# Large ribosomal subunit protein bL21: refining an antibody Fv one design at a time

Target, large ribosomal subunit protein bL21: MYAVINFKGHQYKVKEGDKFVVNRLETEEGKNLTVKEVLMTFDEAETDIKVGHPFVEGGKVELKVLSHRLGDKIRVFKMKAKKRYMRNKGHRQNETVVEVVKIG

Starting antibody Fv, VH and VL, each numbered sequentially from its first residue: VH: DVQLVESGGGLVQPGGSRKLSCAASGFDFKYSAFHWVRQAPEKGLEWVAYILPGGVTKYYADTVKGRFTISRDNPKNTLFLQMTSLRSEDTAMYYCARPARIGGRVKGYMDVWGAGTTVTVSS VL: DIQLTQSPASLAVSLGQRVTISCRASESLLYNGKNLLQWYQQKPGQPPKLLIYAASNLASGVPARFSGSGSGTDFSLNIHPVEEDDIAMYFCQQSLNQKRTFGGGTKLEIK

The two are predicted to dock like this:
């Protein structure tokens, strides 16, 4: 079974056992959280898709927090307008890896 | 009145690009899936692409993968097919189609079709 | 990809006769007790119109002289009695997976 969920402003197509990365969550490593914003559910055949208005009634997806980590380094430019110079800074996104434990 | 109206067809050179539109009315566009299906002159139907509600999940026929992009603009009730690297074998009538919807469930068969828009790829 | 083979490619019959159009799938279309096979009619100059879904269910507004049968890999569309309004192309379509493939079509003409 698949679900499409809305989580932290993004949509994810998920099935049980899937792992994916989101922006850092407050939830402790090893703890679960529940997503109720389930947009649709369907099987692997996609022959009969239950669509929410906007969310599937009684729909939920349980996520388990597997780890928190620092993402890949990216560059962020800073400009100081009154002195007309640029500052090149490294930045890494705080990330959380989650696992889909249960759909429904 | 449930209606789908395609537009944006026309004559285009090989290797060119074209964006098709499908304007929908008479139903709740946001919660529907959509297909593009094409038909070459004097030929049968060929499924091209499929997009689910929400716009995240998309599928393409192997013959168009990497060249065509299906998309949707829910506020404007409009479905799109962006076509690039066009070839002569892409010459066809292009239909948009909506799957049947029963009890809040989207089915695998199409109950509403547009009249189509023709794309002709010729030098 | 699931392949659908239709036969015959074309036929011509007299008004009032029975027509049988076959569709054979490269793998079983049976899923959760349903055969995920559809039939569409396309009259000249018109878009396709749904006739039958899930092998044997008539779509709304379709005359009872149309019927569908079959299971697994072998399916048939039957028209009896054939009327002049039935001059069209007929296509089968599978919905077992996301790639909604169609059969090659069958052209029906009246003698």
């Amino acid at each position: 079974m698949y679900a499409v969920i809305n989580f932290k402003g993004h949509q994810y197509k998920v099935k049980e056992g899937d792992k994916f990365v989101v922006n850092r969550l407050e939830t402790e490593e090893g703890k679960n959280l529940t997503v109720k914003e389930v947009l649709m559910t369907f099987d692997e055949a996609e022959t009969d898709i239950k669509v929410g208005h906007p969310f599937v009634e009684g729909g939920k997806v349980e996520l388990k927090v597997l780890s928190h980590r620092l993402g890949d380094k990216i560059r962020v430019f800073k400009m100081k307008a009154k002195k007309r110079y640029m500052r090149n800074k490294g930045h890494r996104q705080n990330e959380t890896v989650v696992e889909v434990v249960k759909i429904g | 009145d449930v209606q789908l109206v395609e537009s944006g067809g026309g004559l285009v050179q090989p290797g060119g690009s074209r964006k098709l539109s499908c304007a929908a009315s008479g139903f709740d566009f946001k919660y529907s899936a959509f297909h593009w299906v094409r038909q070459a002159p004097e030929k049968g139907l060929e499924w091209v692409a499929y997009i689910l509600p929400g716009g995240v999940t998309k599928y393409y026929a192997d013959t168009v993968k990497g060249r065509f992009t299906i998309s949707r603009d829910n506020p404007k009730n409009t479905l799109f097919l962006q076509m690039t690297s066009l070839r002569s074998e892409d010459t066809a009538m292009y239909y948009c189609a909506r799957p049947a919807r029963i009890g809040g469930r989207v089915k695998g068969y199409m109950d509403v079709w547009g009249a189509g828009t023709t794309v002709t790829v010729s030098s | 990809d699931i392949q659908l083979t239709q036969s015959p490619a074309s036929l011509a019959v007299s008004l009032g006769q029975r027509v049988t159009i076959s569709c054979r799938a490269s793998e079983s279309l049976l899923y959760n007790g349903k055969n995920l096979l559809q039939w569409y009619q396309q009259k000249p100059g018109q878009p396709p119109k749904l006739l039958i879904y899930a092998a044997s269910n008539l779509a709304s507004g379709v005359p009872a002289r149309f019927s569908g049968s079959g299971s697994g890999t072998d399916f048939s569309l039957n028209i009896h009695p054939v009327e002049e309004d039935d001059i069209a192309m007929y296509f089968c379509q599978q919905s077992l997976n996301q790639k909604r493939t169609f059969g090659g079509g069958t052209k029906l003409e009246i003698k």

The structures and binding effects described here are all computed, not measured, and only experiments could confirm them.

## The VH loops across the target

The affinity conferred by VH Y31S and R101W with VL N32D is predicted to trail that of the starting binder, the first working design, by a wide margin. In the working design, VH Tyr31 in CDR-H1 packs against the target's Val51, Gly52, His53 and Pro54, while VH Arg101 in CDR-H3 hydrogen-bonds to His53. VL Asn32 in CDR-L1 only grazes Asp43. The new complex has no reliable predicted arrangement, so its contacts cannot be read. Serine offers far less surface than tyrosine, which may contribute, but the three mutations cannot be separated. The working design stands.

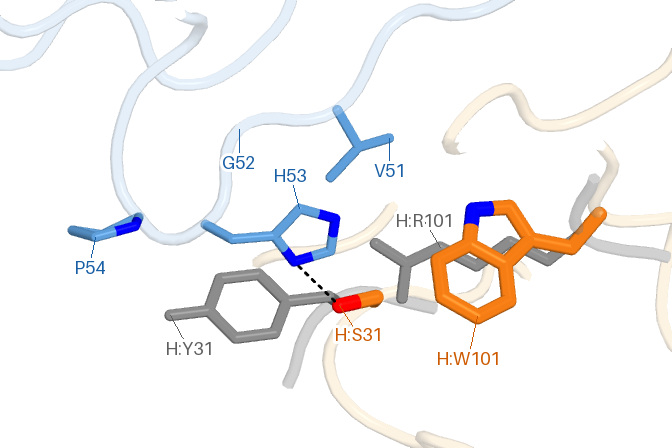
VH Y31S and R101W near the target's Val51, Gly52, His53 and Pro54, with the old side chains in gray, the new ones in orange and the target's residues in blue. Each close-up shows one of several predicted models, with close polar atoms joined by dashes; the text follows the consensus of the predictions, so the two can differ.

Were the binder to take on VH L52M, P53W and G104S, the expected result would be a large loss of binding. Leu52 and Pro53 belong to CDR-H2: the first packs on the target's Met40, Phe42 and Ile49, the second on Met40 and Val51. Gly104, in CDR-H3, pairs backbone to backbone with Val51. None of these contacts can be traced in the new model, which does not settle into a dependable pose. Tryptophan is much bulkier than proline and may fit poorly, though any of the three could be responsible. Nothing is carried forward.

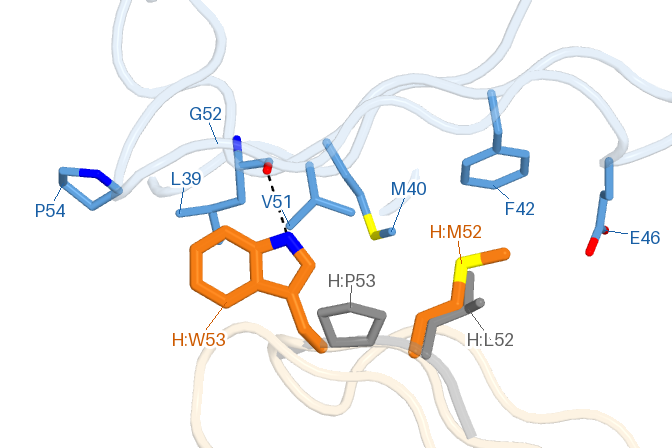
VH L52M and P53W beside the target's Leu39, Met40, Phe42, Glu46, Val51, Gly52 and Pro54.

It is VH V106I and G108V with VL R100S that are being evaluated, and the resulting binder is predicted to be a looser binder of the target than the working design. In CDR-H3, Ile106 keeps the backbone hydrogen bond with the target's Ile49 and adds packing on Val51, while Val108 packs on Thr47, which Gly108 only brushed. Against these gains, VL Ser100 in CDR-L3 has no steady contact, whereas the side chain of Arg100 hydrogen-bonds to the backbone of Glu46. VH Leu52 also loses its packing on Phe42. The shorter serine probably cannot replace arginine's contact, but the combination leaves its share of the loss uncertain. The working design is unchanged.

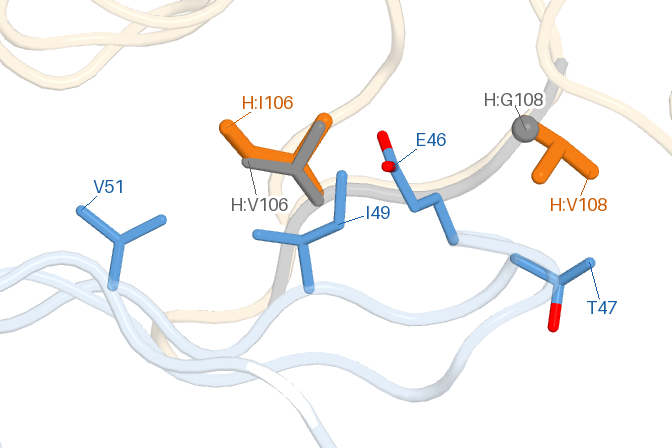
VH V106I and G108V beside the target's Glu46, Thr47, Ile49 and Val51.

The affinity conferred by VH L52V and Y59F is predicted to trail that of the working design by a wide margin. Leu52 packs on the target's Met40, Phe42 and Ile49; Tyr59, also in CDR-H2, packs on Glu46 and hydrogen-bonds to Lys13 and Glu46. The modelled complex becomes too uncertain to show what replaces them. Phenylalanine lacks tyrosine's hydroxyl and valine is smaller than leucine, so both changes could plausibly cost something. Neither is adopted.

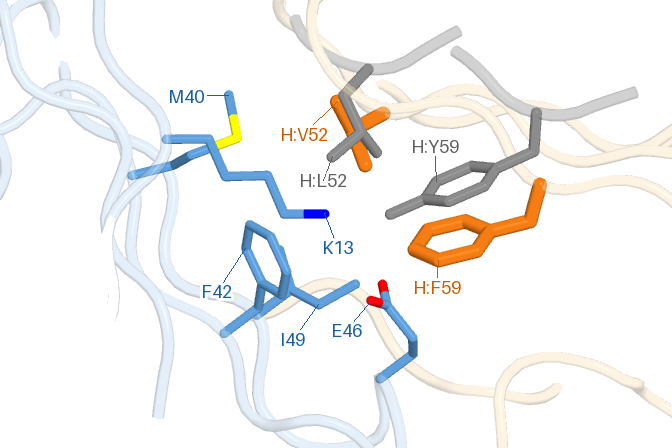
VH L52V and Y59F beside the target's Lys13, Met40, Phe42, Glu46 and Ile49.

## His53 and the centre of CDR-H2

Were the binder to take on VH R101K, the expected result would be essentially no change in binding. Arg101 hydrogen-bonds to the target's His53, and Lys101 does the same. The two side chains share a positive charge and a long, flexible shape, which probably explains the match. With no predicted advantage, the mutation is not carried forward, and Arg101 remains.

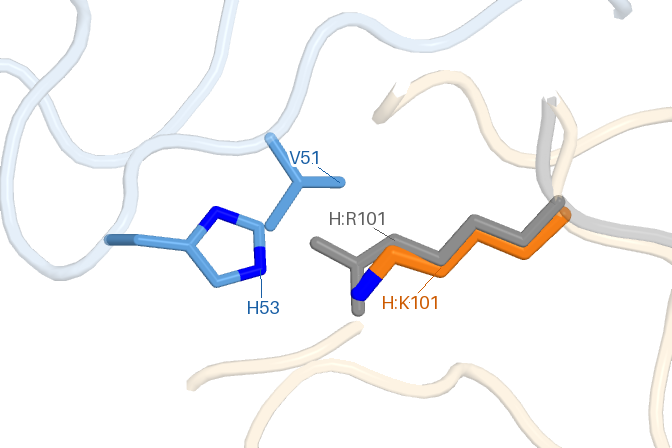
VH R101K beside the target's Val51 and His53.

It is VH Y59V that is being evaluated, and the resulting binder is predicted to be about as tight a binder of the target as the working design. Valine cannot make tyrosine's side-chain hydrogen bonds to Lys13 and Glu46, and it only skims Glu46. Elsewhere, VH Tyr50 gains a hydrogen bond to Glu46, VL Gln98 packs on Ala45, and the side chain of VL Arg100 hydrogen-bonds to the backbone of Ala45. VL Tyr31 and Leu36 lose their packing on Ala45 and Thr47, respectively. The new contacts may offset the lost ones. Tyr59 is retained.

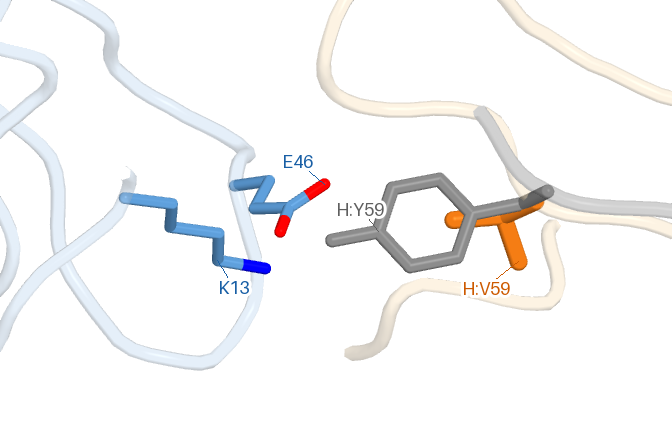
VH Y59V beside the target's Lys13 and Glu46.

The affinity conferred by VH L52Y is predicted to trail that of the working design. This mutation stands alone, so the loss belongs to position 52. Leu52 packs on the target's Met40, Phe42 and Ile49, a greasy group; with Tyr52, the model gives no trustworthy placement. Tyrosine is larger and more polar than leucine, and may not fit the same space. Leu52 stays.

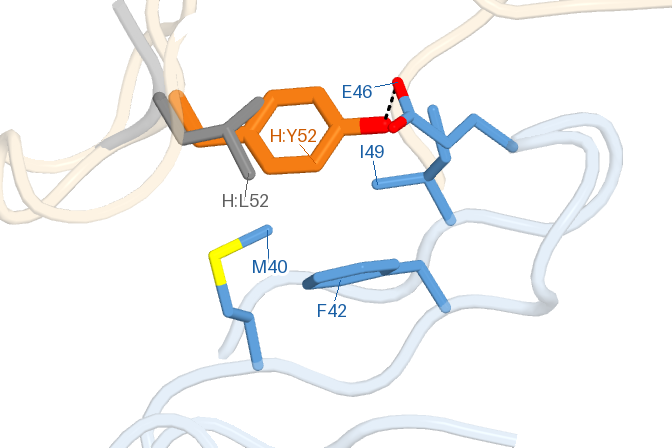
VH L52Y beside the target's Met40, Phe42, Glu46 and Ile49.

## The VL side and Asp43 to Thr47

Were the binder to take on VH K107P with VL L36D and L96F, the expected result would be a large loss of binding. VH Lys107, in CDR-H3, forms a salt bridge with the target's Asp48. VL Leu36 in CDR-L1 packs on Thr47, and VL Leu96 in CDR-L3 lightly touches Ala45 and Thr47. The altered complex has no firm predicted geometry. Proline has no charge with which to keep the salt bridge, a likely cost, although the VL mutations may matter too. All three are set aside.

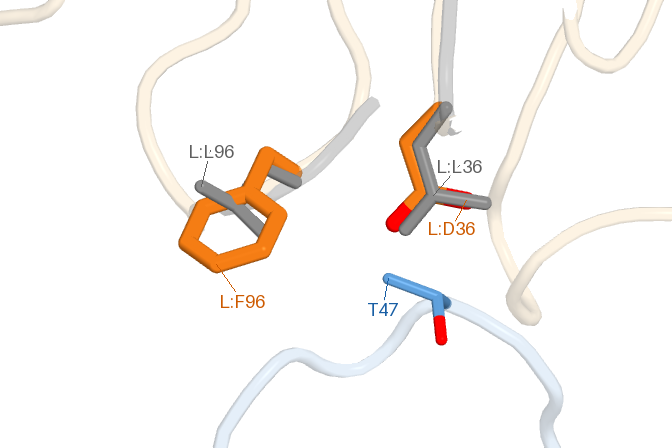
VL L36D and L96F near the target's Thr47, with the variant laid onto the earlier design's pose.

It is VL Y31E that is being evaluated, and the resulting binder is predicted to be a far looser binder of the target than the working design. Tyr31, in CDR-L1, hydrogen-bonds to the target's Asp43 and packs on Asp43 and Ala45. After the change, the prediction offers no clear pose. Glutamate brings a negative charge to a site facing the negative Asp43, so repulsion is a reasonable inference. As the only mutation, it carries the whole predicted loss, and Tyr31 is kept.

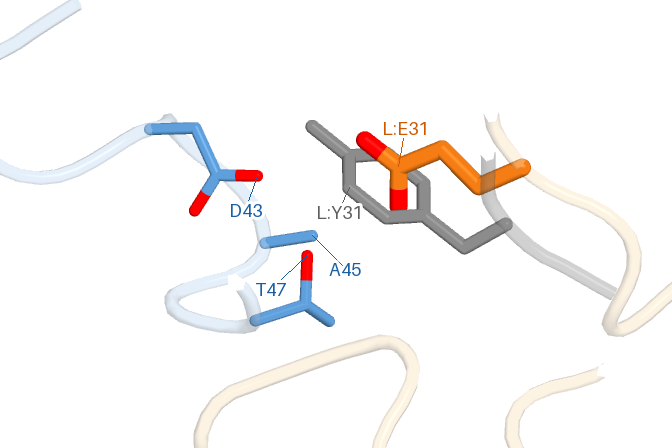
VL Y31E beside the target's Asp43, Ala45 and Thr47.

## CDR-H2 over Leu39 and Met40

The affinity conferred by VH G54Y is predicted to exceed that of the working design. Gly54, in CDR-H2, just brushes the target's Gln11 and Met40. Tyr54 packs on Leu39 and Met40, and its side chain hydrogen-bonds to the backbone of Gly52. VH Val56 also gains packing on Val4, while VH Leu52 loses its contact with Ile49. The likely benefit is the broad aromatic surface that glycine lacks. This single mutation is carried forward, and the binder with Tyr54 becomes the working design.

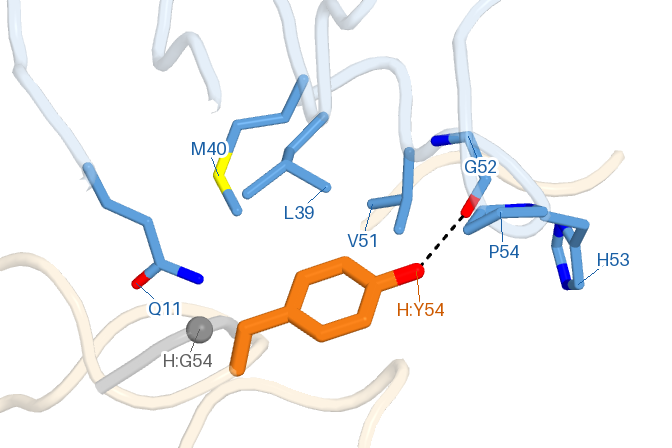
VH G54Y beside the target's Gln11, Leu39, Met40, Val51, Gly52, His53 and Pro54.

Were the binder to take on VH P53R and V56S, the expected result would be a large loss of binding. Both positions lie in CDR-H2, where Pro53 packs on the target's Met40 and Val51, and Val56 on Val4 and Gln11. No settled interface emerges from the model of the new pair. Arginine and serine are both more polar than the residues they replace, which may suit these largely nonpolar neighbours poorly. The pair leaves the blame undivided, and the working design keeps Pro53 and Val56.

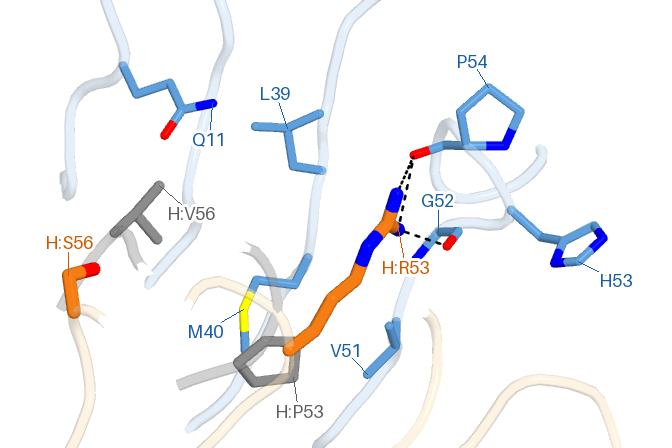
VH P53R and V56S beside the target's Gln11, Leu39, Met40, Val51, Gly52, His53 and Pro54.

It is VH Y31R, Y54N and K107N that are being evaluated, and the resulting binder is predicted to be a far looser binder of the target than the working design. Tyr31 packs on the target's Val51 and His53. Tyr54 packs on Leu39 and Met40 and hydrogen-bonds to the backbone of Gly52, and Lys107 holds its salt bridge with Asp48. The new contacts cannot be assigned with confidence. Together the mutations remove two aromatic rings and one positive charge, a plausible cost that cannot be divided among them. None is kept.

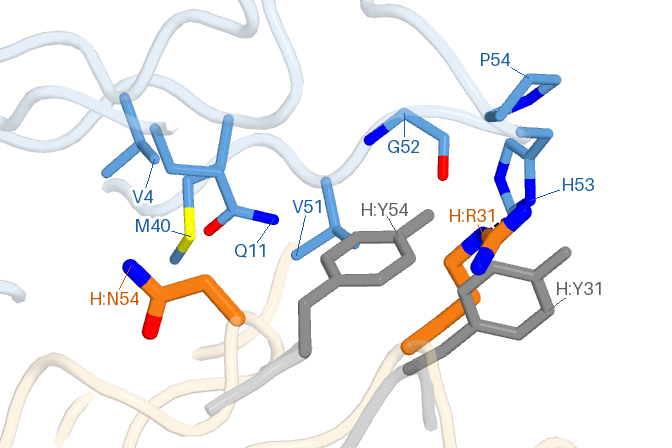
VH Y31R and Y54N beside the target's Val4, Gln11, Met40, Val51, Gly52, His53 and Pro54.

## CDR-H2 and CDR-H3 from Lys13 to His53

The affinity conferred by VH T57I, V106I and G108V is predicted to exceed that of the working design. Thr57, in CDR-H2, barely reaches the target's Val4 and Lys13, whereas Ile57 packs on Lys13 and Phe42. Ile106 keeps the backbone hydrogen bond with Ile49 and shifts its packing from Ile49 to Val51. Val108 packs on Thr47, in place of Gly108's backbone hydrogen bond there. VH Tyr54 and Tyr59 lose hydrogen bonds to Gly52 and Lys13, respectively. Added nonpolar surface probably helps, but no one mutation can claim the gain. V106I and G108V also appear in the weaker design with VL R100S, so their effect may depend on their company. All three now join the working design.

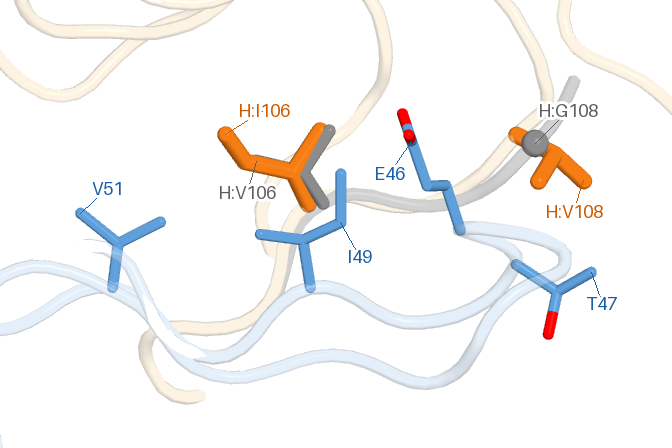
VH V106I and G108V beside the target's Glu46, Thr47, Ile49 and Val51.

Were the binder to take on VH R101F and VL N97K, the expected result would be an improvement in binding. Arg101 hydrogen-bonds to the target's His53; Phe101 instead packs on both Val51 and His53. VL residue 97, in CDR-L3, has no steady target contact before or after. VH Arg105 and Ile106 gain packing on Ile49, while VL Gln98 loses a hydrogen bond to Glu46. Phenylalanine's aromatic, nonpolar ring probably suits Val51 and His53, though the paired change prevents a firm assignment. Both mutations enter the working design.

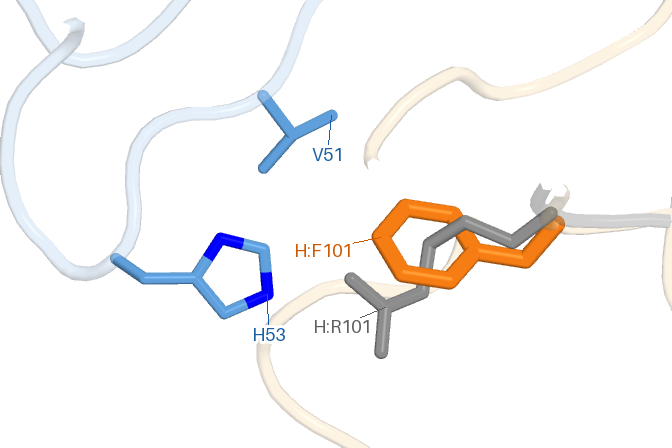
VH R101F beside the target's Val51 and His53.

It is VH I106K that is being evaluated, and the resulting binder is predicted to be a far looser binder of the target than the working design. Lys106 retains the backbone hydrogen bond with the target's Ile49 and some packing there, but loses Val51. VH Pro53 picks up packing on Val51, yet VH Arg105 no longer packs on Asp48 or Ile49, and the salt bridge between VH Lys107 and Asp48 disappears. A charged side chain is probably a poor match for nonpolar Ile49 and Val51. Ile106 remains.

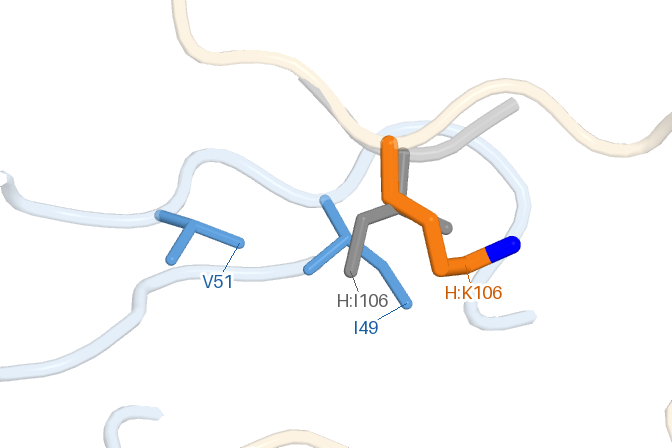
VH I106K beside the target's Ile49 and Val51.

The affinity conferred by VH Y50H and I57P with VL Q98M is predicted to trail that of the working design by a wide margin. VH Tyr50 lightly touches the target's Glu46 and Ile49, but His50 has no steady contact. Pro57 still packs on Lys13 but not on Phe42. VL Met98 packs on Glu46 without the side-chain hydrogen bond that Gln98 makes to the backbone of Glu44. VH Leu52 and Tyr54 gain packing on Met40, and VH Pro53 on Val51. Methionine's inability to replace glutamine's hydrogen bond may contribute, but these modest contact changes do not fully explain so large a loss. The mutations are not adopted.

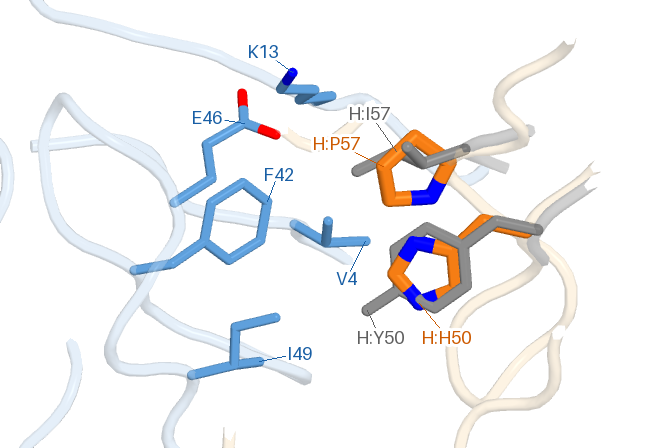
VH Y50H and I57P beside the target's Val4, Lys13, Phe42, Glu46 and Ile49.

The overall best is therefore the working design carrying VH G54Y, T57I, R101F, V106I and G108V with VL N97K. It is predicted to bind far better than the starting binder.

Best design, VH and VL: VH: DVQLVESGGGLVQPGGSRKLSCAASGFDFKYSAFHWVRQAPEKGLEWVAYILPYGVIKYYADTVKGRFTISRDNPKNTLFLQMTSLRSEDTAMYYCARPAFIGGRIKVYMDVWGAGTTVTVSS VL: DIQLTQSPASLAVSLGQRVTISCRASESLLYNGKNLLQWYQQKPGQPPKLLIYAASNLASGVPARFSGSGSGTDFSLNIHPVEEDDIAMYFCQQSLKQKRTFGGGTKLEIK

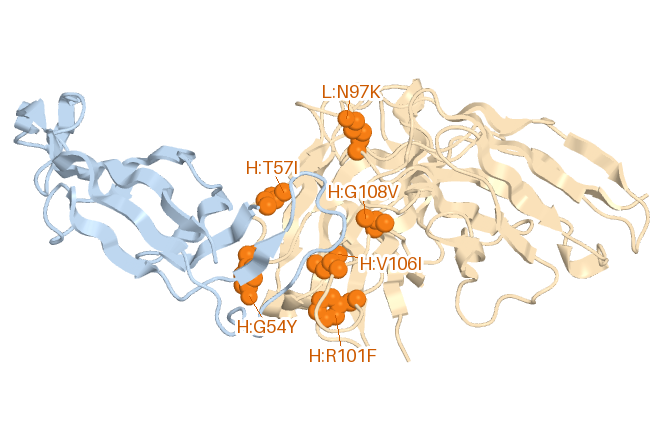
The whole final complex, with the target in pale blue, the binder in pale orange and the side chains that differ from the start as orange spheres.

## What this target wants from a binder

The predictions favor a nonpolar and aromatic VH surface with a few well-placed polar contacts. In CDR-H2, position 52 favors leucine: tyrosine alone weakens the predicted binding, and methionine and valine appear only in losing combinations. Position 54 favors tyrosine over glycine, the clearest single gain. Isoleucine at 57 is promising, but it arrives in company. Position 59 is more forgiving, since valine alone roughly matches tyrosine.

In CDR-H3, position 106 favors a nonpolar side chain facing the target's Ile49 and Val51, and lysine there should be avoided. Position 101 accepts arginine or lysine about equally near His53, while phenylalanine looks better, with the caveat of its VL partner mutation. Tryptophan there fails only alongside other changes. VH Arg105 and Lys107 supply positive charge to Asp48; replacements at 107 occur only in losing groups, so keeping lysine is prudent rather than proven.

On the VL side, position 31 favors tyrosine against Asp43, and glutamate is a clear choice to avoid. VH Tyr31 in CDR-H1, VH Pro53 and VL Leu36 also merit caution, because their replacements appear only in weaker combinations. Testing those mutations singly would show which residues truly carry the interface.